Biochemist: The target is the nickel-type superoxide dismutase maturation protease from Streptomyces. Its sequence is: MTDQGREPKVPLGIAEVTGTSMVPTLLHGDQLLVHYGTELRAGDVAVLRHPLQQDLLIVKRLIELREGGWWVLGDNPDDEVVDSRAFGTVPCELVLGRVRGRYRPLTRGRQRSLGVLLSWVVSAVRPVFADRSVSRRLRAR

The starting minibinder is: MKEEFKEFLEYLFKNYGIEEVLMKVMALVAILLAEKGIELTAEQFSKFVKYIEKASKYDEISEEEFYNLQKKILEFLDKVLNQ

Computed backbone of the complex, before any changes:
């Protein structure tokens, strides 16, 4: 029996958002639940290596698959253009994982009571869903 | 998915303190349930709060206590995700 389909790697990880390119979907300081090595589809939010500075990890929304890779955009219409409009397509091997959700860390020094934790889960923890409408909104600009 | 959770928990325990691990696990559970359109029940939430309260008192714990807590987390995840 071959084990080729069962070789594990760590498929889930945590990443931290810096910057404002994904506002309002993601805010600076958000912690991301990232699913690595999974199938990627248009509309997903993904962690990827910047194609021109590959030691830099960035978070963008996958818009469409083109011949050279993914066309990606930030969600923030008011931000500087720091996505495929500036650097072009992102080769598929540089798109590392799909963002499944984000949470905002509980403020340091607060008591860990049932009420505080319930409020935190309700207000600060959210899945991140695929959204195929973002490109239409940004293109209209 | 059970194997992915086990590997993720091992990663978390290796890189974070026990209280932070439990907070991240609670976030993970909430995200996964929301993806399925399932709300966390008050009983499930209360159990998780109890684990966090116990963990917040762990300045020094034995290796056995740490392992037992990890096992309880995995059992909780299995029950919640298979309800």
């Amino acid at each position: 029996m071959t084990d080729q389909g069962r070789e594990p790697k760590v498929p889930l990880g945590i990443a931290e958002v810096t910057g404002t390119s994904m506002v309002p979907t993601l805010l600076h300081g958000d912690q991301l639940l990232v699913h690595y090595g999974t199938e990627l589809r248009a509309g997903d939010v993904a962690v990827l290596r910047h194609p021109l500075q590959q030691d830099l990890l960035i978070v963008k929304r996958l818009i469409e698959l083109r011949e050279g890779g993914w066309w990606v955009l930030g969600d923030n219409p008011d931000d500087e253009v720091v996505d495929s409009r500036a650097f072009g397509t992102v080769p598929c091997e540089l798109v590392l994982g799909r963002v499944r959700g984000r949470y905002r860390p509980l403020t340091r020094g607060r008591q860990r009571s049932l009420g505080v934790l319930l409020s935190w889960v309700v207000s600060a923890v959210r899945p991140v869903f695929a959204d195929r409408s973002v490109s239409r909104r940004l293109r209209a600009r | 998915m059970k194997e992915e959770f086990k590997e993720f928990l091992e990663y978390l325990f290796k890189n974070y303190g026990i209280e932070e691990v439990l907070m991240k696990v609670m976030a993970l559970v909430a995200i996964l349930l929301a993806e399925k359109g399932i709300e966390l029940t008050a009983e499930q939430f209360s159990k998780f709060v109890k684990y966090i309260e116990k963990a917040s008192k762990y300045d020094e714990i034995s290796e056995e206590e740490f392992y037992n807590l990890q096992k309880k987390i995995l059992e909780f995840l299995d029950k919640v995700l298979n309800q």

Structural biologist: All the structures and binding effects here are computed estimates that experiments would have to confirm.

Biochemist: The first mutant has E19T, I31V and F45Y. What do the original residues touch?

Structural biologist: Binder Glu19 forms a salt bridge with target Arg112. Ile31, on helix 2, rests against target Leu33, Gly101, Val125 and Pro127, and Phe45, on helix 3, against target Leu114, Leu118 and Val121. The mutant ranks lower. Thr19 loses the salt bridge, Val31 trades Val125 for Arg100, and Tyr45 keeps only Val121. Any of these losses could be responsible.

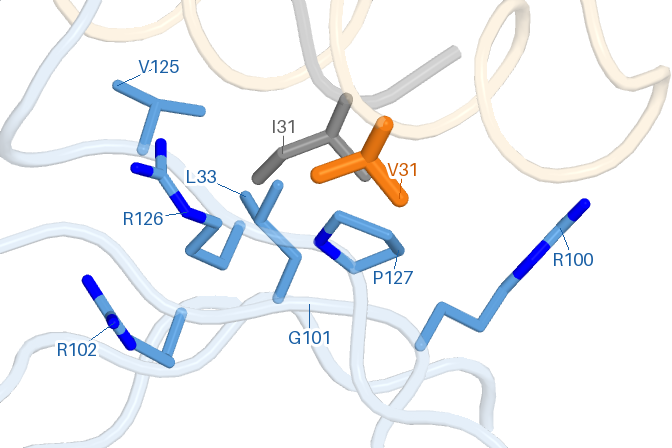
I31V near target Leu33, Val125 and Pro127, with the old side chain gray, the new one orange and target residues blue. Here and below, any dashes link polar atoms that lie close in one sampled model; the text goes by what most predictions agree on, which may be fewer bonds.

Biochemist: What about M23L, K24Y and V49Y?

Structural biologist: Binder Met23 lies against target Leu106, Leu117 and Trp120. Lys24 touches target Ile14 and hydrogen-bonds to Tyr103, while Val49 meets target Leu114 and Leu117. This one falls far behind in the prediction, with no reliable pose. The two bulky tyrosines may crowd the interface.

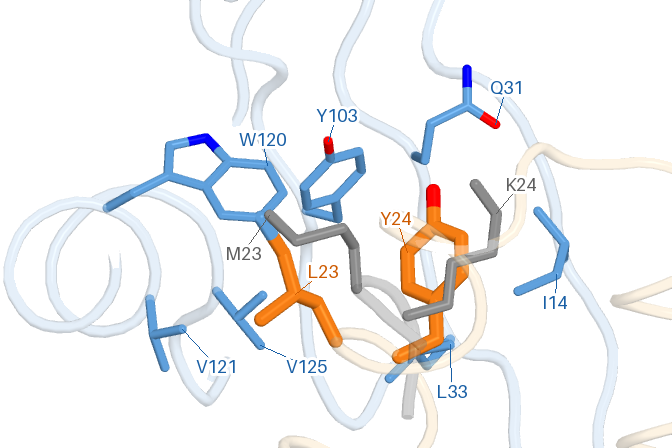
M23L and K24Y near target Ile14, Tyr103 and Trp120.

Biochemist: And M23W, A30S and A34Q?

Structural biologist: Alongside Met23 in its nonpolar site, binder Ala30 grazes target Val121 and Val125, and Ala34 touches target Pro127. The modelled interaction gets much weaker, and the binder's placement becomes uncertain. Tryptophan may be too large here, though the two polar additions could also matter.

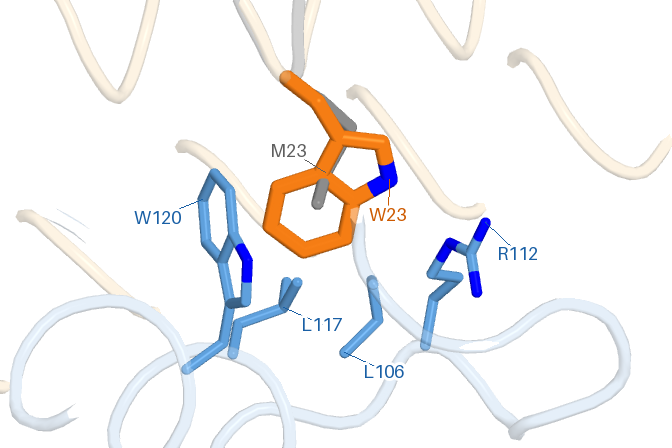
M23W laid onto the earlier pose, near target Leu106, Leu117 and Trp120.

Biochemist: How do Y11E, L32F and F45V fare?

Structural biologist: Binder Tyr11 only brushes target Val10, Leu32 only brushes target Arg100, and Phe45 covers target Leu114, Leu118 and Val121. The mutant ranks higher and becomes the running best, with all three mutations carried forward. Glu11 has no stable contact, but Phe32 lies against target Leu33 and Arg100, and Val45 meets target Leu114, Leu117 and Leu118. Better nonpolar packing is plausible, though no single mutation can take the credit.

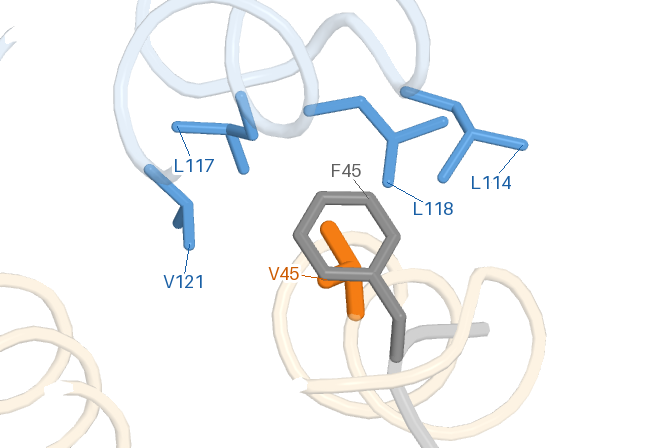
F45V near target Leu114, Leu117, Leu118 and Val121.

Biochemist: What does F8W do alone?

Structural biologist: Binder Phe8, on helix 1, covers target Leu12, Gly13, Ile14 and Leu33. The prediction is essentially unchanged, so Phe8 stays. Trp8 keeps only Leu12, but binder Glu19 gains a hydrogen bond to target Gln111, and binder Ser46 reaches target Leu114. Those gains may offset the losses.

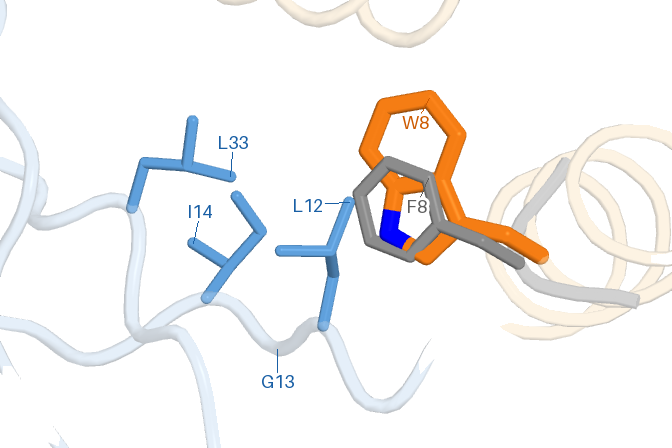
F8W near target Leu12, Gly13, Ile14 and Leu33.

Biochemist: Take I31S, I52H and E53L.

Structural biologist: Binder Ile31 sits among target Leu33, Arg100, Gly101, Val125 and Pro127. Ile52 touches target Arg112, which Glu53 barely reaches. The mutant ranks far lower and has no dependable pose. Small, polar serine probably leaves the Ile31 site underfilled, although the other mutations may contribute.

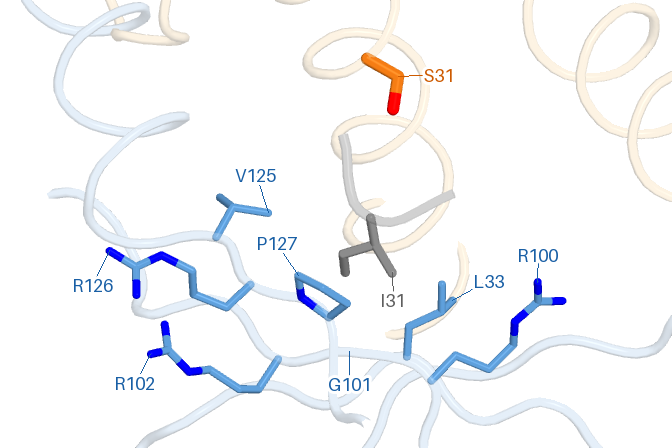
I31S laid onto the earlier pose, near target Leu33, Val125 and Pro127.

Biochemist: What happens with Y16R, A27L and V45I?

Structural biologist: Binder Tyr16, in a loop, makes no lasting contact. Ala27 sits against target Tyr103 and Val125, and Val45 against target Leu114, Leu117 and Leu118. The modelled interaction weakens sharply, and no clear pose emerges. An alanine that already touches the target may leave no room for leucine.

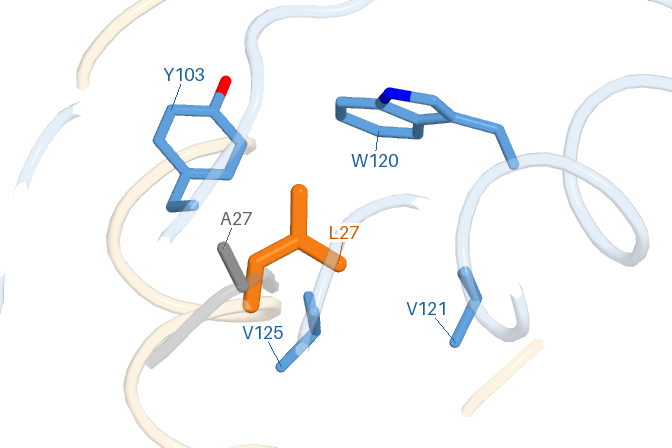
A27L near target Tyr103, Trp120 and Val125.

Biochemist: And Y16L, F32W and S56W?

Structural biologist: Binder Tyr16 is free of steady contacts, Phe32 touches target Leu33 and Arg100, and Ser56 skims target Arg112. The mutant comes out behind in the prediction. Trp56 reaches target Leu106, Arg112 and Leu117, while Leu16 still has no partner. But the pose shifts: Trp32 and binder Ile31 lose target Leu33, and binder Met26 and Ala27 lose target Val121 and Val125, respectively. The new packing seems to come at the expense of helix 2.

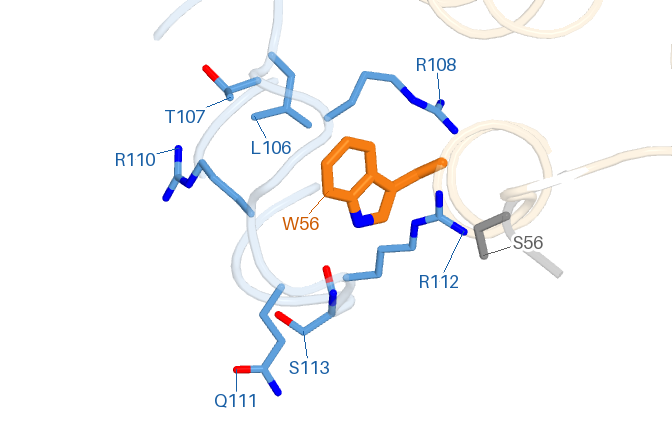
S56W near target Leu106 and Arg112, with the old binder laid onto the new pose.

Biochemist: What about K24R, M26Y and E35S?

Structural biologist: Binder Lys24 hydrogen-bonds to target Tyr103, Met26 lies across target Leu117, Trp120 and Val121, and Glu35 pairs with target Arg100. This ranks much lower, without a trustworthy pose. Serine cannot form that salt bridge, and a rigid tyrosine may fit less readily than flexible methionine.

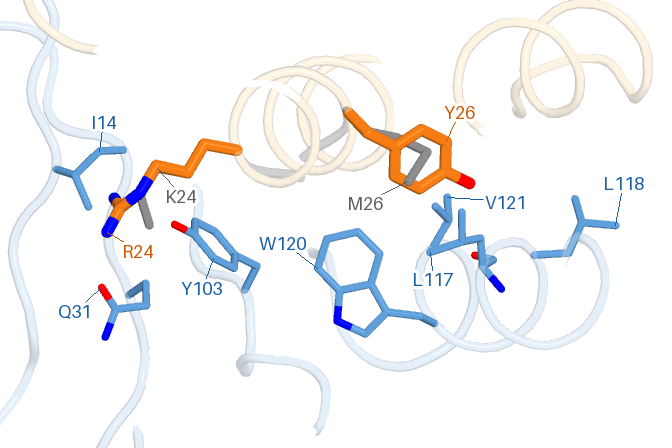
K24R and M26Y laid onto the earlier pose, near target Tyr103, Trp120 and Val121.

Biochemist: How about A30T, I31Q and V49P?

Structural biologist: Binder Ala30 touches target Val125, Ile31 fills its site between target Leu33 and Pro127, and Val49 meets target Ser113, Leu114 and Leu117. The prediction puts the mutant far behind and cannot place it reliably. Glutamine brings an amide into a largely nonpolar site, and proline tends to break helices, so either could be at fault.

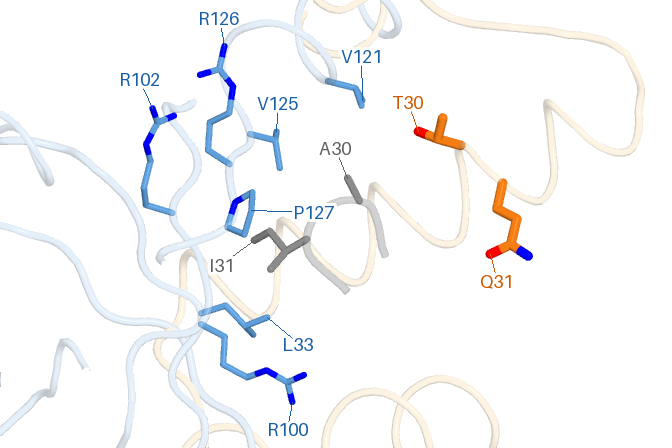
I31Q and A30T laid onto the earlier pose, near target Leu33, Val125 and Pro127.

Biochemist: What does A34K do by itself?

Structural biologist: Binder Ala34, on helix 2, touches only target Pro127. The modelled interaction gets stronger, and Lys34 joins the running best. It keeps Pro127 and hydrogen-bonds to the backbone of target Val121, Val122 and Val125. A target helix ends there, and lysine's positive amine probably suits the carbonyl oxygens left exposed.

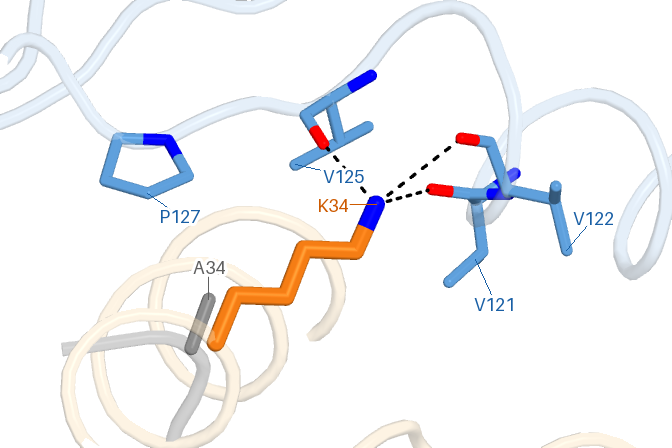
A34K near target Val121, Val122, Val125 and Pro127.

Biochemist: And I31F?

Structural biologist: Binder Ile31 contacts target Leu33, Gly101, Val125 and Pro127. With phenylalanine, the design ranks far lower and loses any well-defined pose. This single mutation suggests that being nonpolar is not enough. Since mutants containing valine, serine or glutamine here also fall behind, the site appears to favor isoleucine's size and shape.

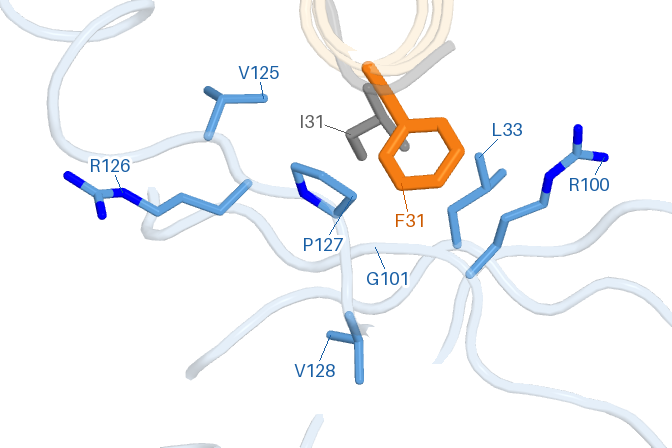
I31F laid onto the earlier pose, near target Leu33, Gly101, Val125 and Pro127.

Biochemist: Consider Y16V, A27R and K34L.

Structural biologist: Binder Tyr16 has no regular partner, Ala27 faces target Tyr103 and Val125, and Lys34 makes its hydrogen bonds to the target backbone. The modelled interaction is far weaker, with the pose unresolved. Leucine's side chain cannot make those bonds, and arginine is probably too big for position 27.

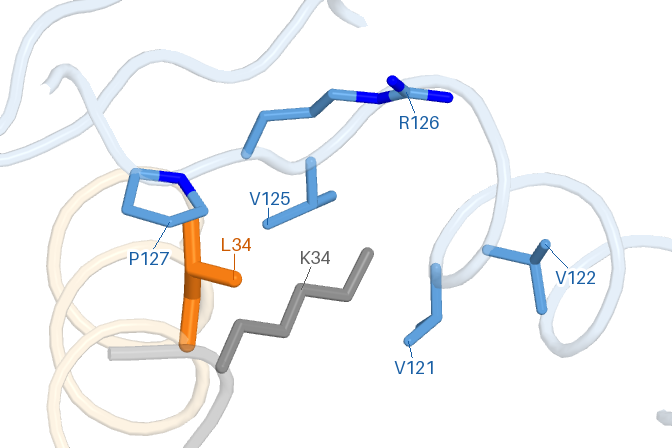
K34L laid onto the earlier pose, near target Val121, Val122 and Val125.

Biochemist: What about F8K, M26I and A27Q?

Structural biologist: Binder Phe8 covers target Leu12, Gly13, Ile14 and Leu33, Met26 touches target Leu117 and Val121, and Ala27 touches target Tyr103 and Val125. The mutant drops far down the ranking, with no convincing pose. Lysine puts a charge on a greasy patch, and Ala27 again gives way to something larger, but their effects cannot be separated.

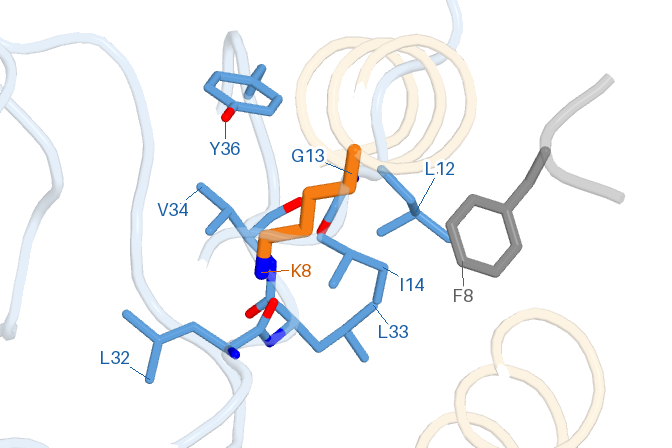
F8K laid onto the earlier pose, near target Leu12, Ile14 and Leu33.

Biochemist: And L12F on its own?

Structural biologist: Binder Leu12, on helix 1, makes only glancing contact with target Ile14. The mutant comes out far behind in the prediction, and its placement is uncertain. The contacts don't explain this; the ring might disturb the binder's own packing.

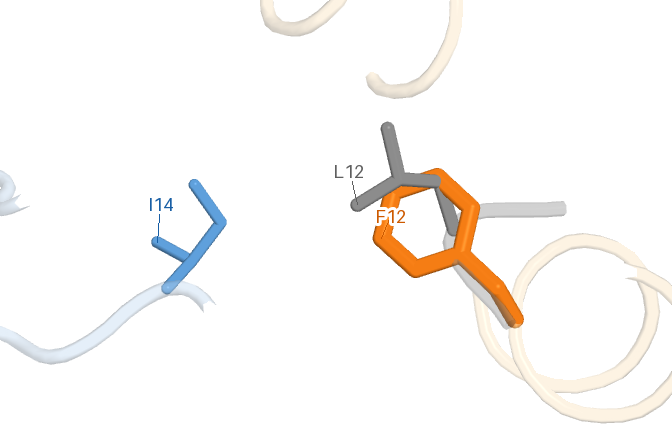
L12F laid onto the earlier pose, near target Ile14.

Biochemist: How do E11Y, M23Q and Q70M fare?

Structural biologist: Neither binder Glu11 nor Gln70, on helix 4, has a steady target contact. Met23 touches target Leu106, Gln111, Leu117 and Trp120. This mutant ranks far higher, and all three mutations enter the running best. The restored Tyr11 now lies against target Val10, Gly13 and Ile14 and hydrogen-bonds to the Ile14 backbone. Gln23 keeps Leu106 and Trp120 and adds a hydrogen bond to the Leu106 backbone, which methionine, leucine and the bulkier tryptophan are less suited to provide. Met70 stays off the interface. Both new bonds plausibly help, but neither is isolated.

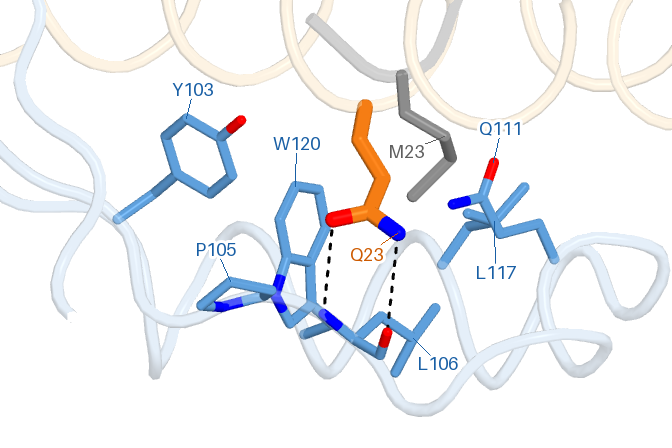
M23Q near target Leu106, Gln111, Leu117 and Trp120.

Biochemist: What happens with E4Q, K24R and E35Y?

Structural biologist: Binder Glu4 touches target Pro11, Lys24 contacts target Ile14 and Tyr103, and Glu35 forms salt bridges with target Arg98 and Arg100. The modelled interaction gets much weaker. Gln4 moves to target Leu12, and Arg24 keeps the hydrogen bond to Tyr103. Tyr35 hydrogen-bonds to Arg98 and touches target Pro127 and Phe129, but both salt bridges vanish, as does the bond from binder Tyr11 to the target backbone. Losing the charge pairing is a likely contributor.

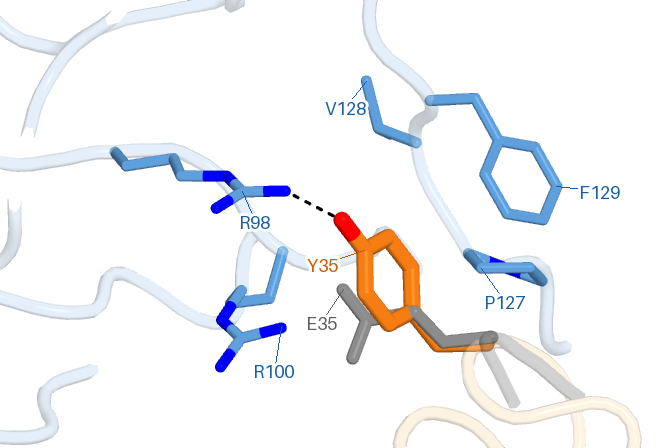
E35Y near target Arg98, Arg100, Pro127 and Phe129.

Biochemist: And S56F, D59M and E64S?

Structural biologist: Binder Ser56 grazes target Gln111, Arg112 and Leu117, Asp59 forms a salt bridge with target Arg112, and Glu64 has no steady contact. The mutant ranks about level, so the running best stands. Phe56 lies against target Arg112, Ser113, Leu114 and Leu117, Met59 merely touches Arg112, and Ser64 stays clear. The added packing may be cancelled by the lost salt bridge and several lost helix 2 contacts.

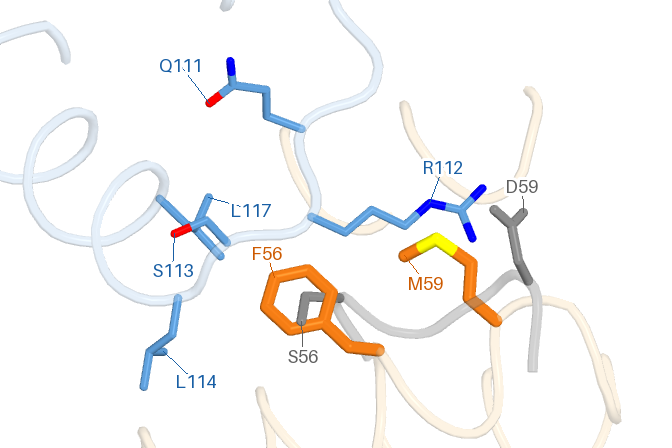
S56F and D59M near target Arg112, Leu114 and Leu117.

Biochemist: Which design is best overall?

Structural biologist: The one carrying M23Q, L32F, A34K, F45V and Q70M, with Tyr11 back as it began. It ranks far above the start, and its interface is confidently predicted. Its sequence is: MKEEFKEFLEYLFKNYGIEEVLQKVMALVAIFLKEKGIELTAEQVSKFVKYIEKASKYDEISEEEFYNLMKKILEFLDKVLNQ

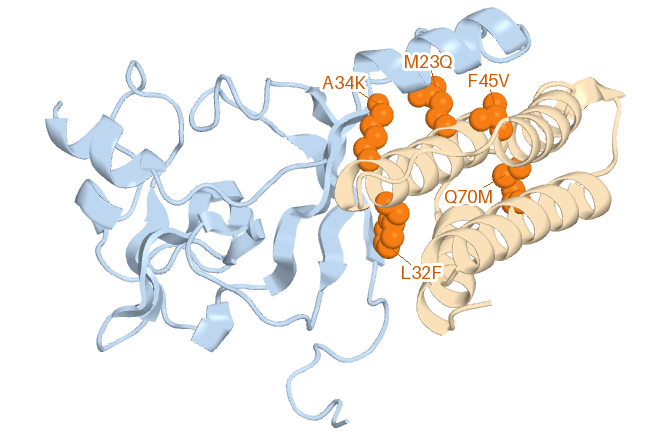
The final complex, with the target pale blue, the binder pale orange and side chains that differ from the start as orange spheres.

Biochemist: So what does this target want from a binder?

Structural biologist: The predictions favor a closely fitted helix 2. That means isoleucine at binder position 31 between target Leu33, Val125 and Pro127, small residues at 27 and 30 against target Val125, flexible Met26 over target Trp120 and Val121, and Phe32 beside target Leu33. On the flanks, they favor aromatics at binder positions 8 and 11 over target Leu12 to Ile14, and a compact nonpolar Val49 against target Leu114 and Leu118.

Around that packing, they favor hydrogen bonds to the target backbone from binder Tyr11, Gln23 and Lys34, with the clearest evidence for Lys34. Binder Lys24 pairs with target Tyr103, and acidic Glu35 and Asp59 meet the target's arginines.

The predictions argue against phenylalanine at binder positions 12 and 31. More tentatively, because these mutations come in groups, avoid enlarging Ala27, making position 31 polar, removing the charge at 35, or adding bulk that pulls helix 2 off its contacts.